Designing a minibinder against a bacterial DUF2442 domain-containing protein

An aspartate on a strand of the target, a bacterial DUF2442 domain-containing protein, offers a binder both a negative charge and a backbone for hydrogen bonding. Around it lie aromatic side chains, a short loop and helices bearing glutamine and arginine.

Target sequence: MNIIKRVKPLPNFQIELTYSDGEAILVDFKPVIAQGGVFSRLSDPDLFNQVKAGGDGRYIEWPNGVDFCADALRRQAEQKV

Starting binder, 74 residues: QKHRSERIERVFEALLKLAKEGIFSRTFLKEKFEENGLSLSREEIDVLVEALVKVYFDGLSDEEIMEFLVEKLQ

This is the structural model for those sequences.
């Protein structure tokens, strides 16, 4: 079970996630934003930068209600080319 | 062997379609299931995110996924 300890928004719609075991990953959210729909408002940097850990580190979330699962974010980063 | 409600069958079919998209957001899943006429509690959405992860990353068979859904949602 993956627990997020720190969420650090970065320029160009990237987020650094530090997990409880000390490993950090960098996630690029531009592809997600490009899908539109519920994700389109994340293209506003003021909203994007308000991301935080939710559910005691089980997901990340934005004030508009969008969220992403901590396990999936880590597994997707591990399966990249 | 396990009894499967019509609701669980519809959830299963929708889950398999959504797994192809690779999007693991509770908000996204809730909207997509509601578009298919399926109203799900917060707890049920959490179960479905776990199922989606199993389908996408672990490669579970259709029967394994269905058994998981029956046990957790029925």
């Amino acid at each position: 079970m993956n627990i997020i300890k720190r969420v650090k928004p970065l320029p160009n719609f990237q987020i650094e996630l530090t997990y409880s075991d000390g490993e950090a990953i960098l996630v690029d959210f531009k592809p997600v934003i490009a899908q539109g729909g519920v994700f389109s408002r994340l293209s506003d940097p003021d909203l994007f930068n308000q991301v935080k850990a939710g559910g005691d580190g089980r997901y990340i979330e934005w004030p508009n209600g969008v969220d992403f699962c901590a396990d999936a974010l880590r597994r997707q980063a591990e399966q990249k080319v | 062997q396990k009894h499967r409600s019509e609701r669980i069958e519809r959830v299963f079919e929708a889950l398999l379609k959504l797994a192809k998209e690779g999007i693991f957001s509770r908000t996204f899943l809730k909207e997509k299931f509601e578009e298919n006429g399926l109203s799900l509690s917060r707890e049920e959405i959490d179960v479905l995110v776990e199922a989606l992860v199993k389908v996408y990353f672990d490669g579970l068979s259709d029967e394994e996924i269905m058994e998981f859904l029956v046990e957790k949602l029925q």

The binder meets this site mainly through the loop after helix 1, the start of helix 2 and one face of helix 3. Each round mutates the best design so far, called the parent, and is compared with it. All structures and outcomes here are computed predictions, and none has been confirmed by experiment.

1. Problem: What follows from G22R in the binder's loop together with V53M in helix 3? Solution: The model finds binding more likely, and both mutations are kept. Binder R22 retains the backbone hydrogen bond to target Q76. The longer M53 lies against target D71 and A72, whereas valine touched R75, and binder Y56 gains a hydrogen bond to target Q79. Neither mutation can be credited alone.

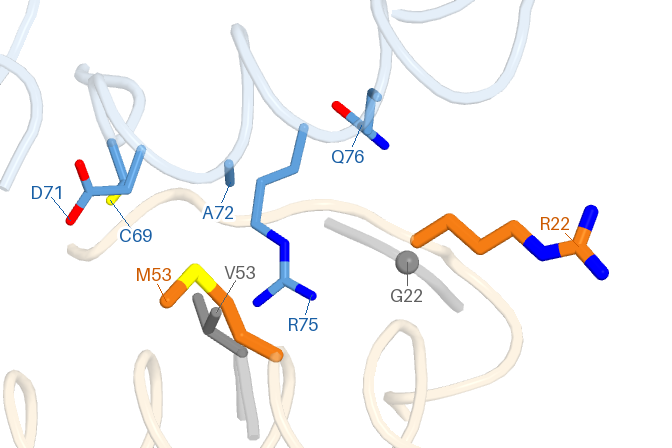
Binder mutations V53M and G22R near target C69, D71, A72, R75 and Q76, with old side chains gray, new ones orange and target residues blue. Dashes in these pictures mark polar contacts in a single prediction; only those that persist from model to model count as bonds in the text.

2. Problem: How does reversing the charge at that loop position, R22E, affect the design? Solution: It is more likely to bind, by the model, and E22 joins the parent. The backbone bond to target Q76 persists. Binder M53 reaches target C69, while binder T27 gains target V38 but loses V66 and a backbone bond to D67. Position 22 makes no new contact, so its own interactions do not explain the gain.

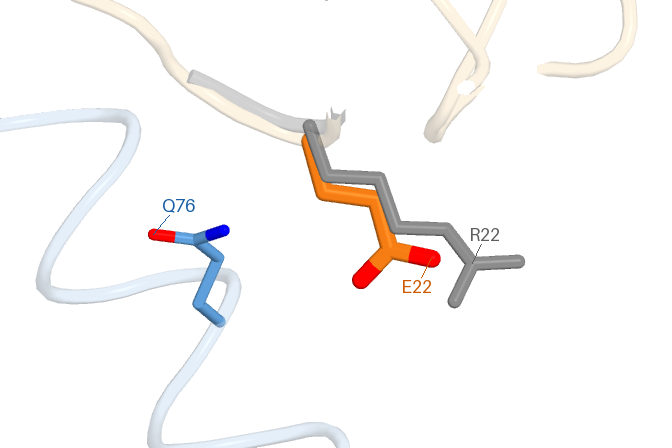
Binder mutation R22E beside target Q76.

3. Problem: What does R26Q do at the start of binder helix 2? Solution: Predicted binding becomes far less likely, and the parent stands. Arginine rests against target Y59 and forms a salt bridge with target D67. Glutamine still touches D67 and bonds to it through the backbone, but loses the bridge and Y59. Leaving the aspartate without a positive partner is a plausible cause.

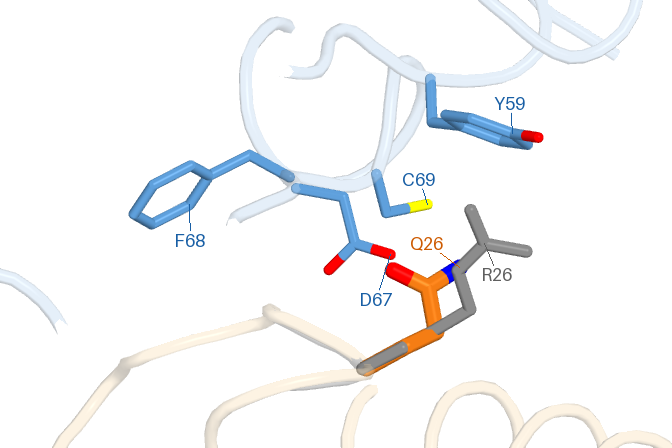
Binder mutation R26Q with target Y59, D67, F68 and C69.

4. Problem: How does the binder fare with E21L in helix 1? Solution: The model rates it less likely to bind, so E21 stays. Glutamate hydrogen-bonds to target Q35, which leucine only grazes. Losing that hold seems to outweigh a new backbone bond from binder T27 to target D67 and a contact between binder F28 and target V38.

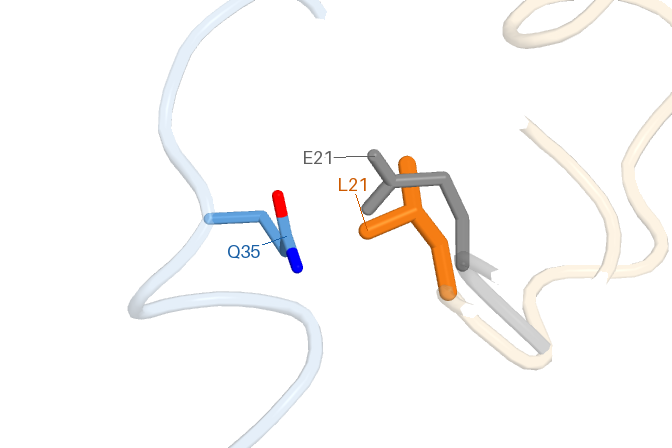
Binder mutation E21L beside target Q35.

5. Problem: What happens when S25N in the binder's loop is paired with F57L in helix 3? Solution: The pair is far less likely to bind, by the model, and is dropped. In the parent, S25 nestles against target F39 and F68 and hydrogen-bonds to D67, while binder F57 spans target A72, R75, Q76 and Q79. The mutant cannot be placed reliably on the target. Asparagine may crowd the loop, or leucine may cover too little helix, but the effects cannot be separated.

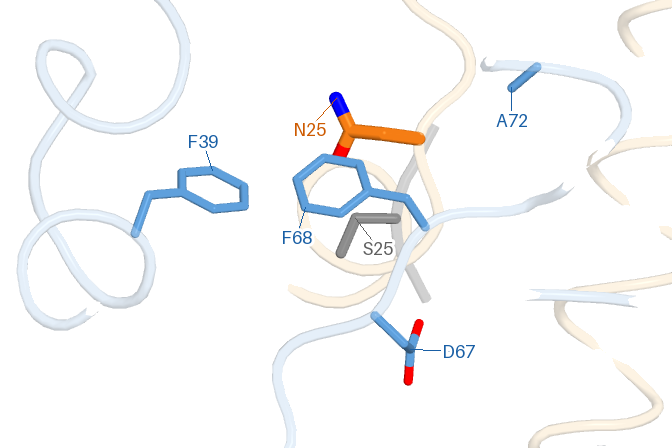
Binder mutation S25N among target F39, D67, F68 and A72.

6. Problem: What is the effect of I45L in binder helix 3? Solution: Binding is predicted to be more likely, and L45 is carried forward. Neither side chain keeps a consistent contact with the target. Elsewhere, binder T27 gains contact with target V66 and a hydrogen bond to the backbone of D67. The benefit may be indirect, perhaps through the binder's internal packing.

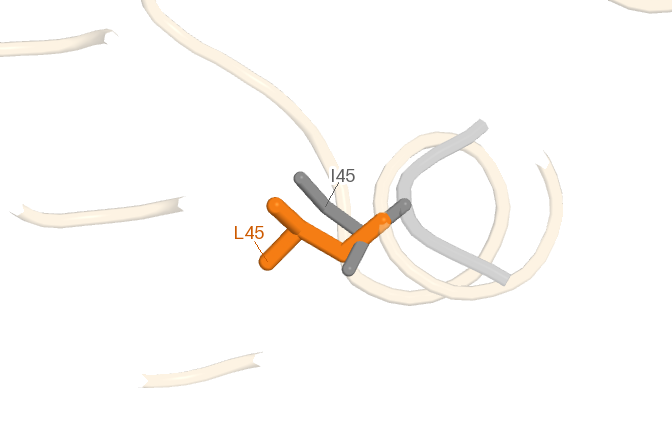
Binder mutation I45L, with no target residue near enough to draw.

7. Problem: Where does T27W in binder helix 2 leave the design? Solution: It is less likely to bind in the model, and the parent is retained. Threonine touches target V66 and bonds to the backbone of D67. Tryptophan spreads over target V38, G65 and V66 and bonds to D67 through its own backbone, but binder S25 loses target F39. The bulky ring may displace the neighboring loop.

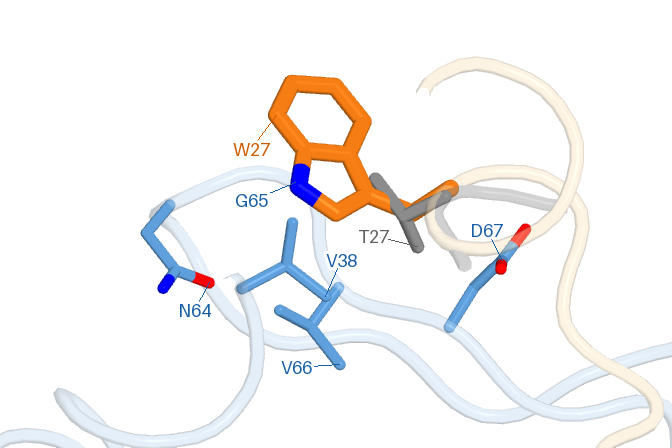
Binder mutation T27W with target V38, N64, G65, V66 and D67.

8. Problem: What comes of M53Y in binder helix 3? Solution: The predicted likelihood of binding falls, so M53 remains. Tyrosine keeps target D71 and A72 and adds a hydrogen bond to R75, but gives up C69. Binder S25 also loses target F39, and binder T27 loses its bond to the target's D67 backbone. Flexible methionine probably fits here more easily than a rigid ring.

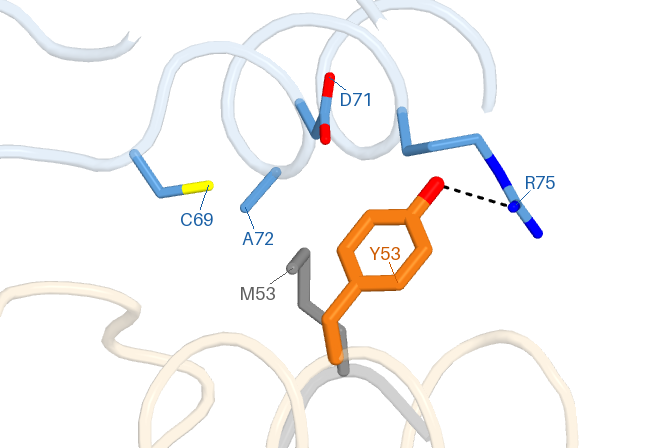
Binder mutation M53Y facing target C69, D71, A72 and R75.

9. Problem: F57Y adds a hydroxyl to a ring in binder helix 3, with what result? Solution: The model makes binding far less likely, and F57 stays. Phenylalanine lies across target A72, R75, Q76 and Q79, whereas tyrosine retains only R75. Binder E21 and T27 lose hydrogen bonds to target Q35 and D67, respectively, and binder M53 leaves target C69. This suggests that the site cannot fit the polar hydroxyl without shifting the binder.

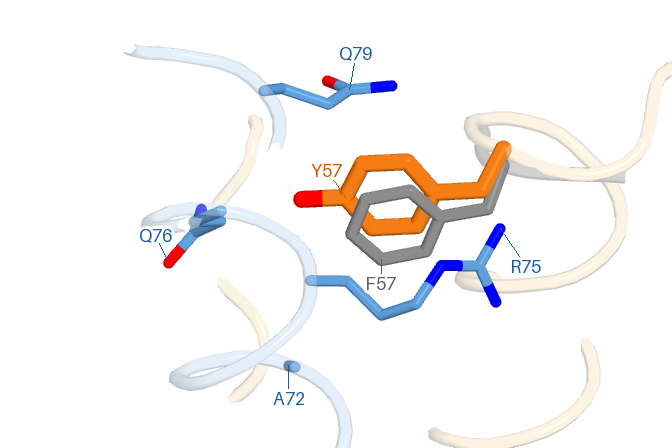
Binder mutation F57Y against target A72, R75, Q76 and Q79.

10. Problem: How do E21Y in binder helix 1 and T27A in helix 2 perform together? Solution: They give a design more likely to bind, by the model, which becomes the parent. Y21 leans on target Q35 in place of the earlier hydrogen bond. Binder A27 gives up target V66 and bonds to D67 through its own backbone, while binder E31 gains a hydrogen bond to the backbone of target V38. A smaller residue may let helix 2 settle, though either mutation could be responsible.

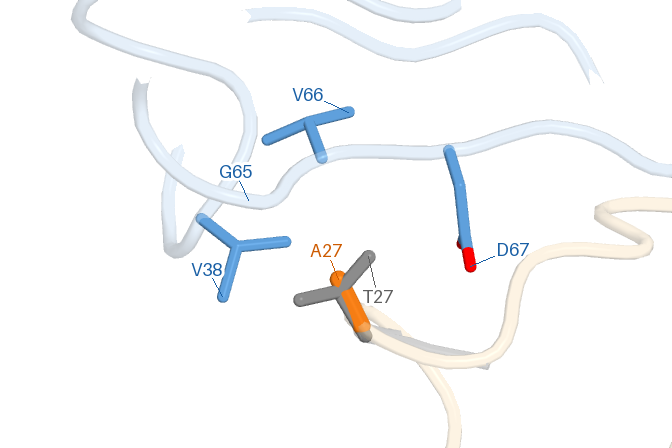
Binder mutation T27A with target V38, G65, V66 and D67.

11. Problem: What do R26I and F28V, both in binder helix 2, bring about? Solution: Modelled binding is far less likely, and neither is kept. In the parent, R26 engages target Y59 and D67, and binder F28 meets target F39. No trustworthy arrangement emerges for the mutant complex. The lost charge, the lost ring or the poor helix-forming tendency of these branched residues could each contribute.

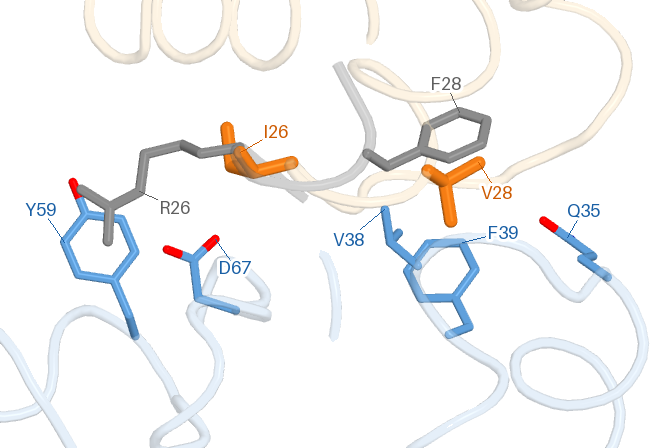
Binder mutations R26I and F28V with target Q35, V38, F39, Y59 and D67.

12. Problem: How does R26T alone in binder helix 2 compare with the parent? Solution: It is about as likely to bind, by the model, and R26 is retained. Threonine loses target Y59 and the salt bridge, but hydrogen-bonds to target D67 through both side chain and backbone. Binder R42 now forms a salt bridge with D67. That substitute charge may explain why threonine is tolerated where glutamine is not, although the parents also differ.

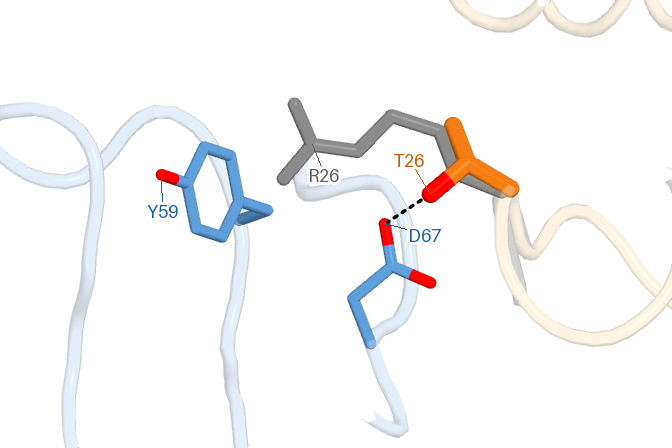
Binder mutation R26T beside target Y59 and D67.

13. Problem: What follows from S25D in the binder's loop? Solution: The design is judged far less likely to bind by the model, and S25 stays. Serine fits against target F39 and F68 while bonding to the side chain and backbone of D67. The mutant has no dependable docked structure. Aspartate would bring extra bulk and a negative charge beside target D67, so crowding and repulsion are reasonable suspects.

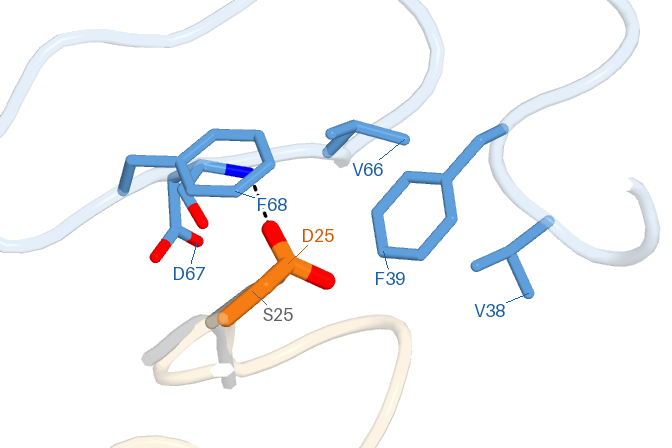
Binder mutation S25D among target V38, F39, V66, D67 and F68.

14. Problem: What happens when E31Q removes a charge from binder helix 2? Solution: The predicted chance of binding is essentially unchanged, and the parent stands. Glutamate touches target G37 and V38 and bonds to the V38 backbone. Glutamine simply rests against V38, which suggests that the charge and that hydrogen bond are dispensable.

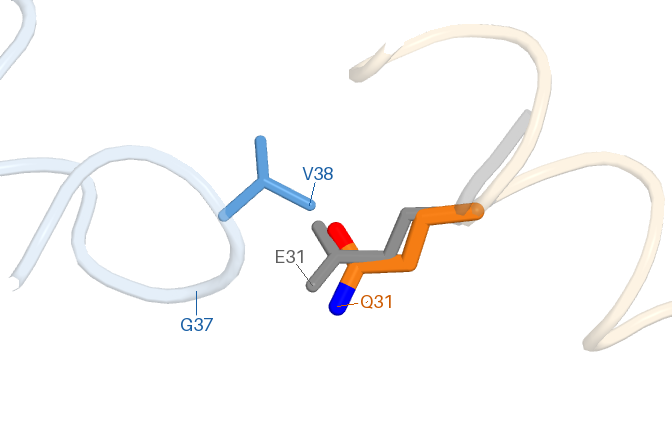
Binder mutation E31Q beside target G37 and V38.

15. Problem: How does the binder fare with Y21T in helix 1 plus A27H in helix 2? Solution: By the model it is far less likely to bind, and both are discarded. T21 scarcely reaches target Q35, where tyrosine rested. Binder H27 keeps the backbone bond to target D67, covers V38, G65 and V66, and bonds to the G65 backbone. Binder R26 gains a hydrogen bond to target Y59 but loses its packing against D67. Binder S25 parts from target F39, and binder E31 loses its bond to target V38. Crowding like that proposed for T27W is possible, but Y21T may share the blame.

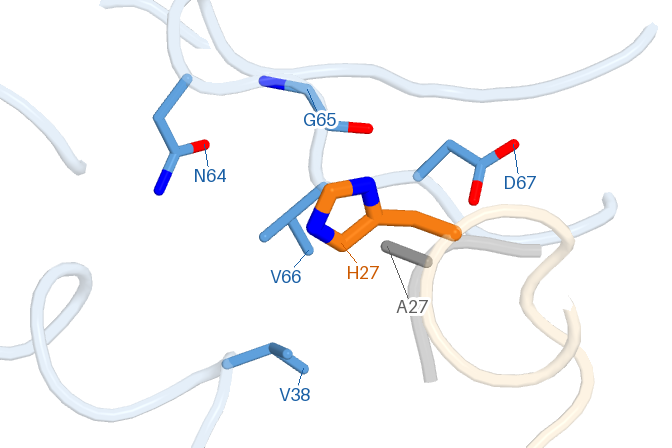
Binder mutation A27H with target V38, N64, G65, V66 and D67.

16. Problem: What does I65V do in binder helix 4? Solution: The model sees binding as about equally likely, so I65 remains. Neither residue has a lasting contact with the target, and trimming a methyl group here appears to matter little.

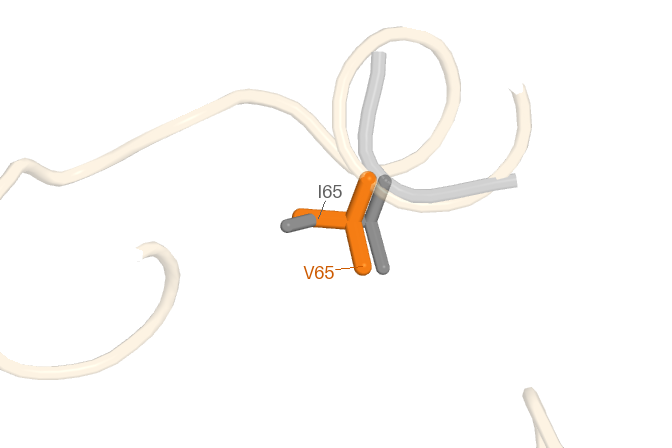
Binder mutation I65V, with no target residue close enough to show.

17. Problem: What is the effect of V55I in binder helix 3? Solution: Binding is predicted to be about as likely as before, and V55 stays. Although this helix meets the target, neither valine nor isoleucine at this position engages it consistently, which may be why the extra bulk is tolerated.

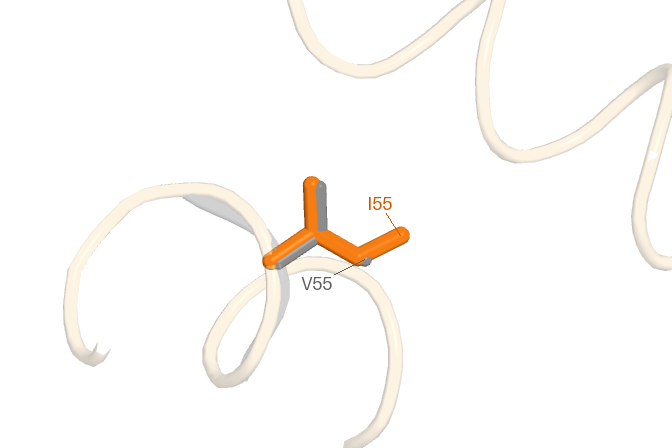
Binder mutation V55I, with no target residue within drawing range.

18. Problem: What comes of L38I in a loop of the binder? Solution: The modelled likelihood of binding holds roughly level, and the parent keeps L38. Both isomers lack any regular contact with the target, and moving the side chain's branch seems to leave the interface alone.

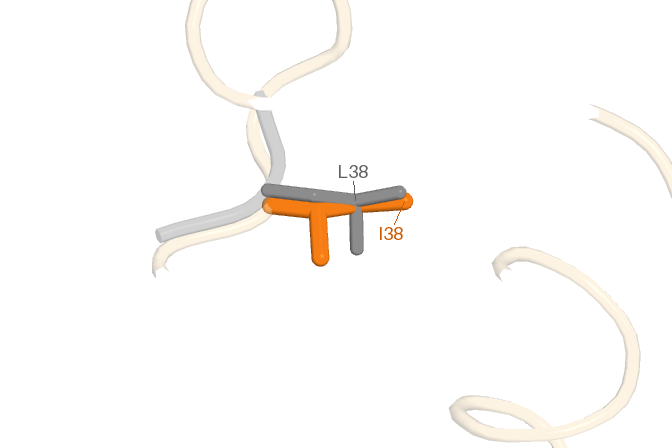
Binder mutation L38I, with no target residue near enough to appear.

The best design overall is the one from round 10, carrying E21Y, G22E, T27A, I45L and V53M relative to the start. By the model it is far more likely to bind than the starting design, and its interface is predicted with confidence.

Final binder: QKHRSERIERVFEALLKLAKYEIFSRAFLKEKFEENGLSLSREELDVLVEALMKVYFDGLSDEEIMEFLVEKLQ

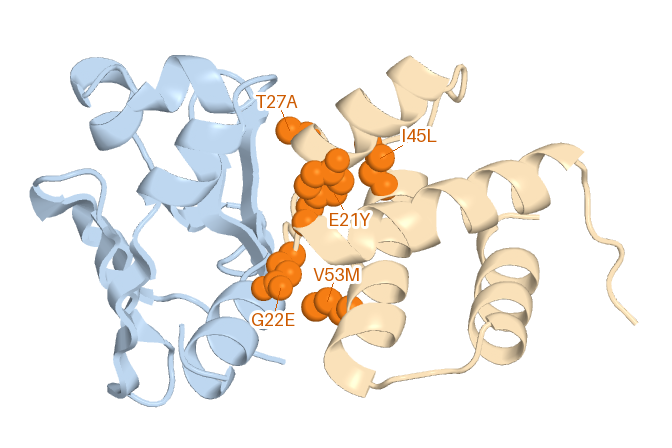
The whole final complex, with the target pale blue, the binder pale orange and side chains that differ from the start as orange spheres.

The predictions favor a binder that follows the target strand around D67. Binder F24 pairs backbone to backbone with target C69, and a small, neutral serine at binder position 25 bonds to target D67 beside F39 and F68. Binder I23 and F28 add hydrophobic cover for target F39. Target D67 appears to want a positive partner, supplied by binder R26 or, when threonine takes that place, by binder R42.

Along the target helix from D71 to Q79, the favored binder residues are a flexible methionine at 53 and phenylalanine at 57, with binder D58 pairing with target R75. The preferred binder also has glutamate at 22, leucine at 45, a small residue at 27 and a side chain at 21 that engages target Q35. The predictions argue against aspartate at binder position 25, glutamine at 26, bulky rings at 27 and tyrosine at 53 or 57. New contacts do not appear to pay when they draw binder S25 away from target F39.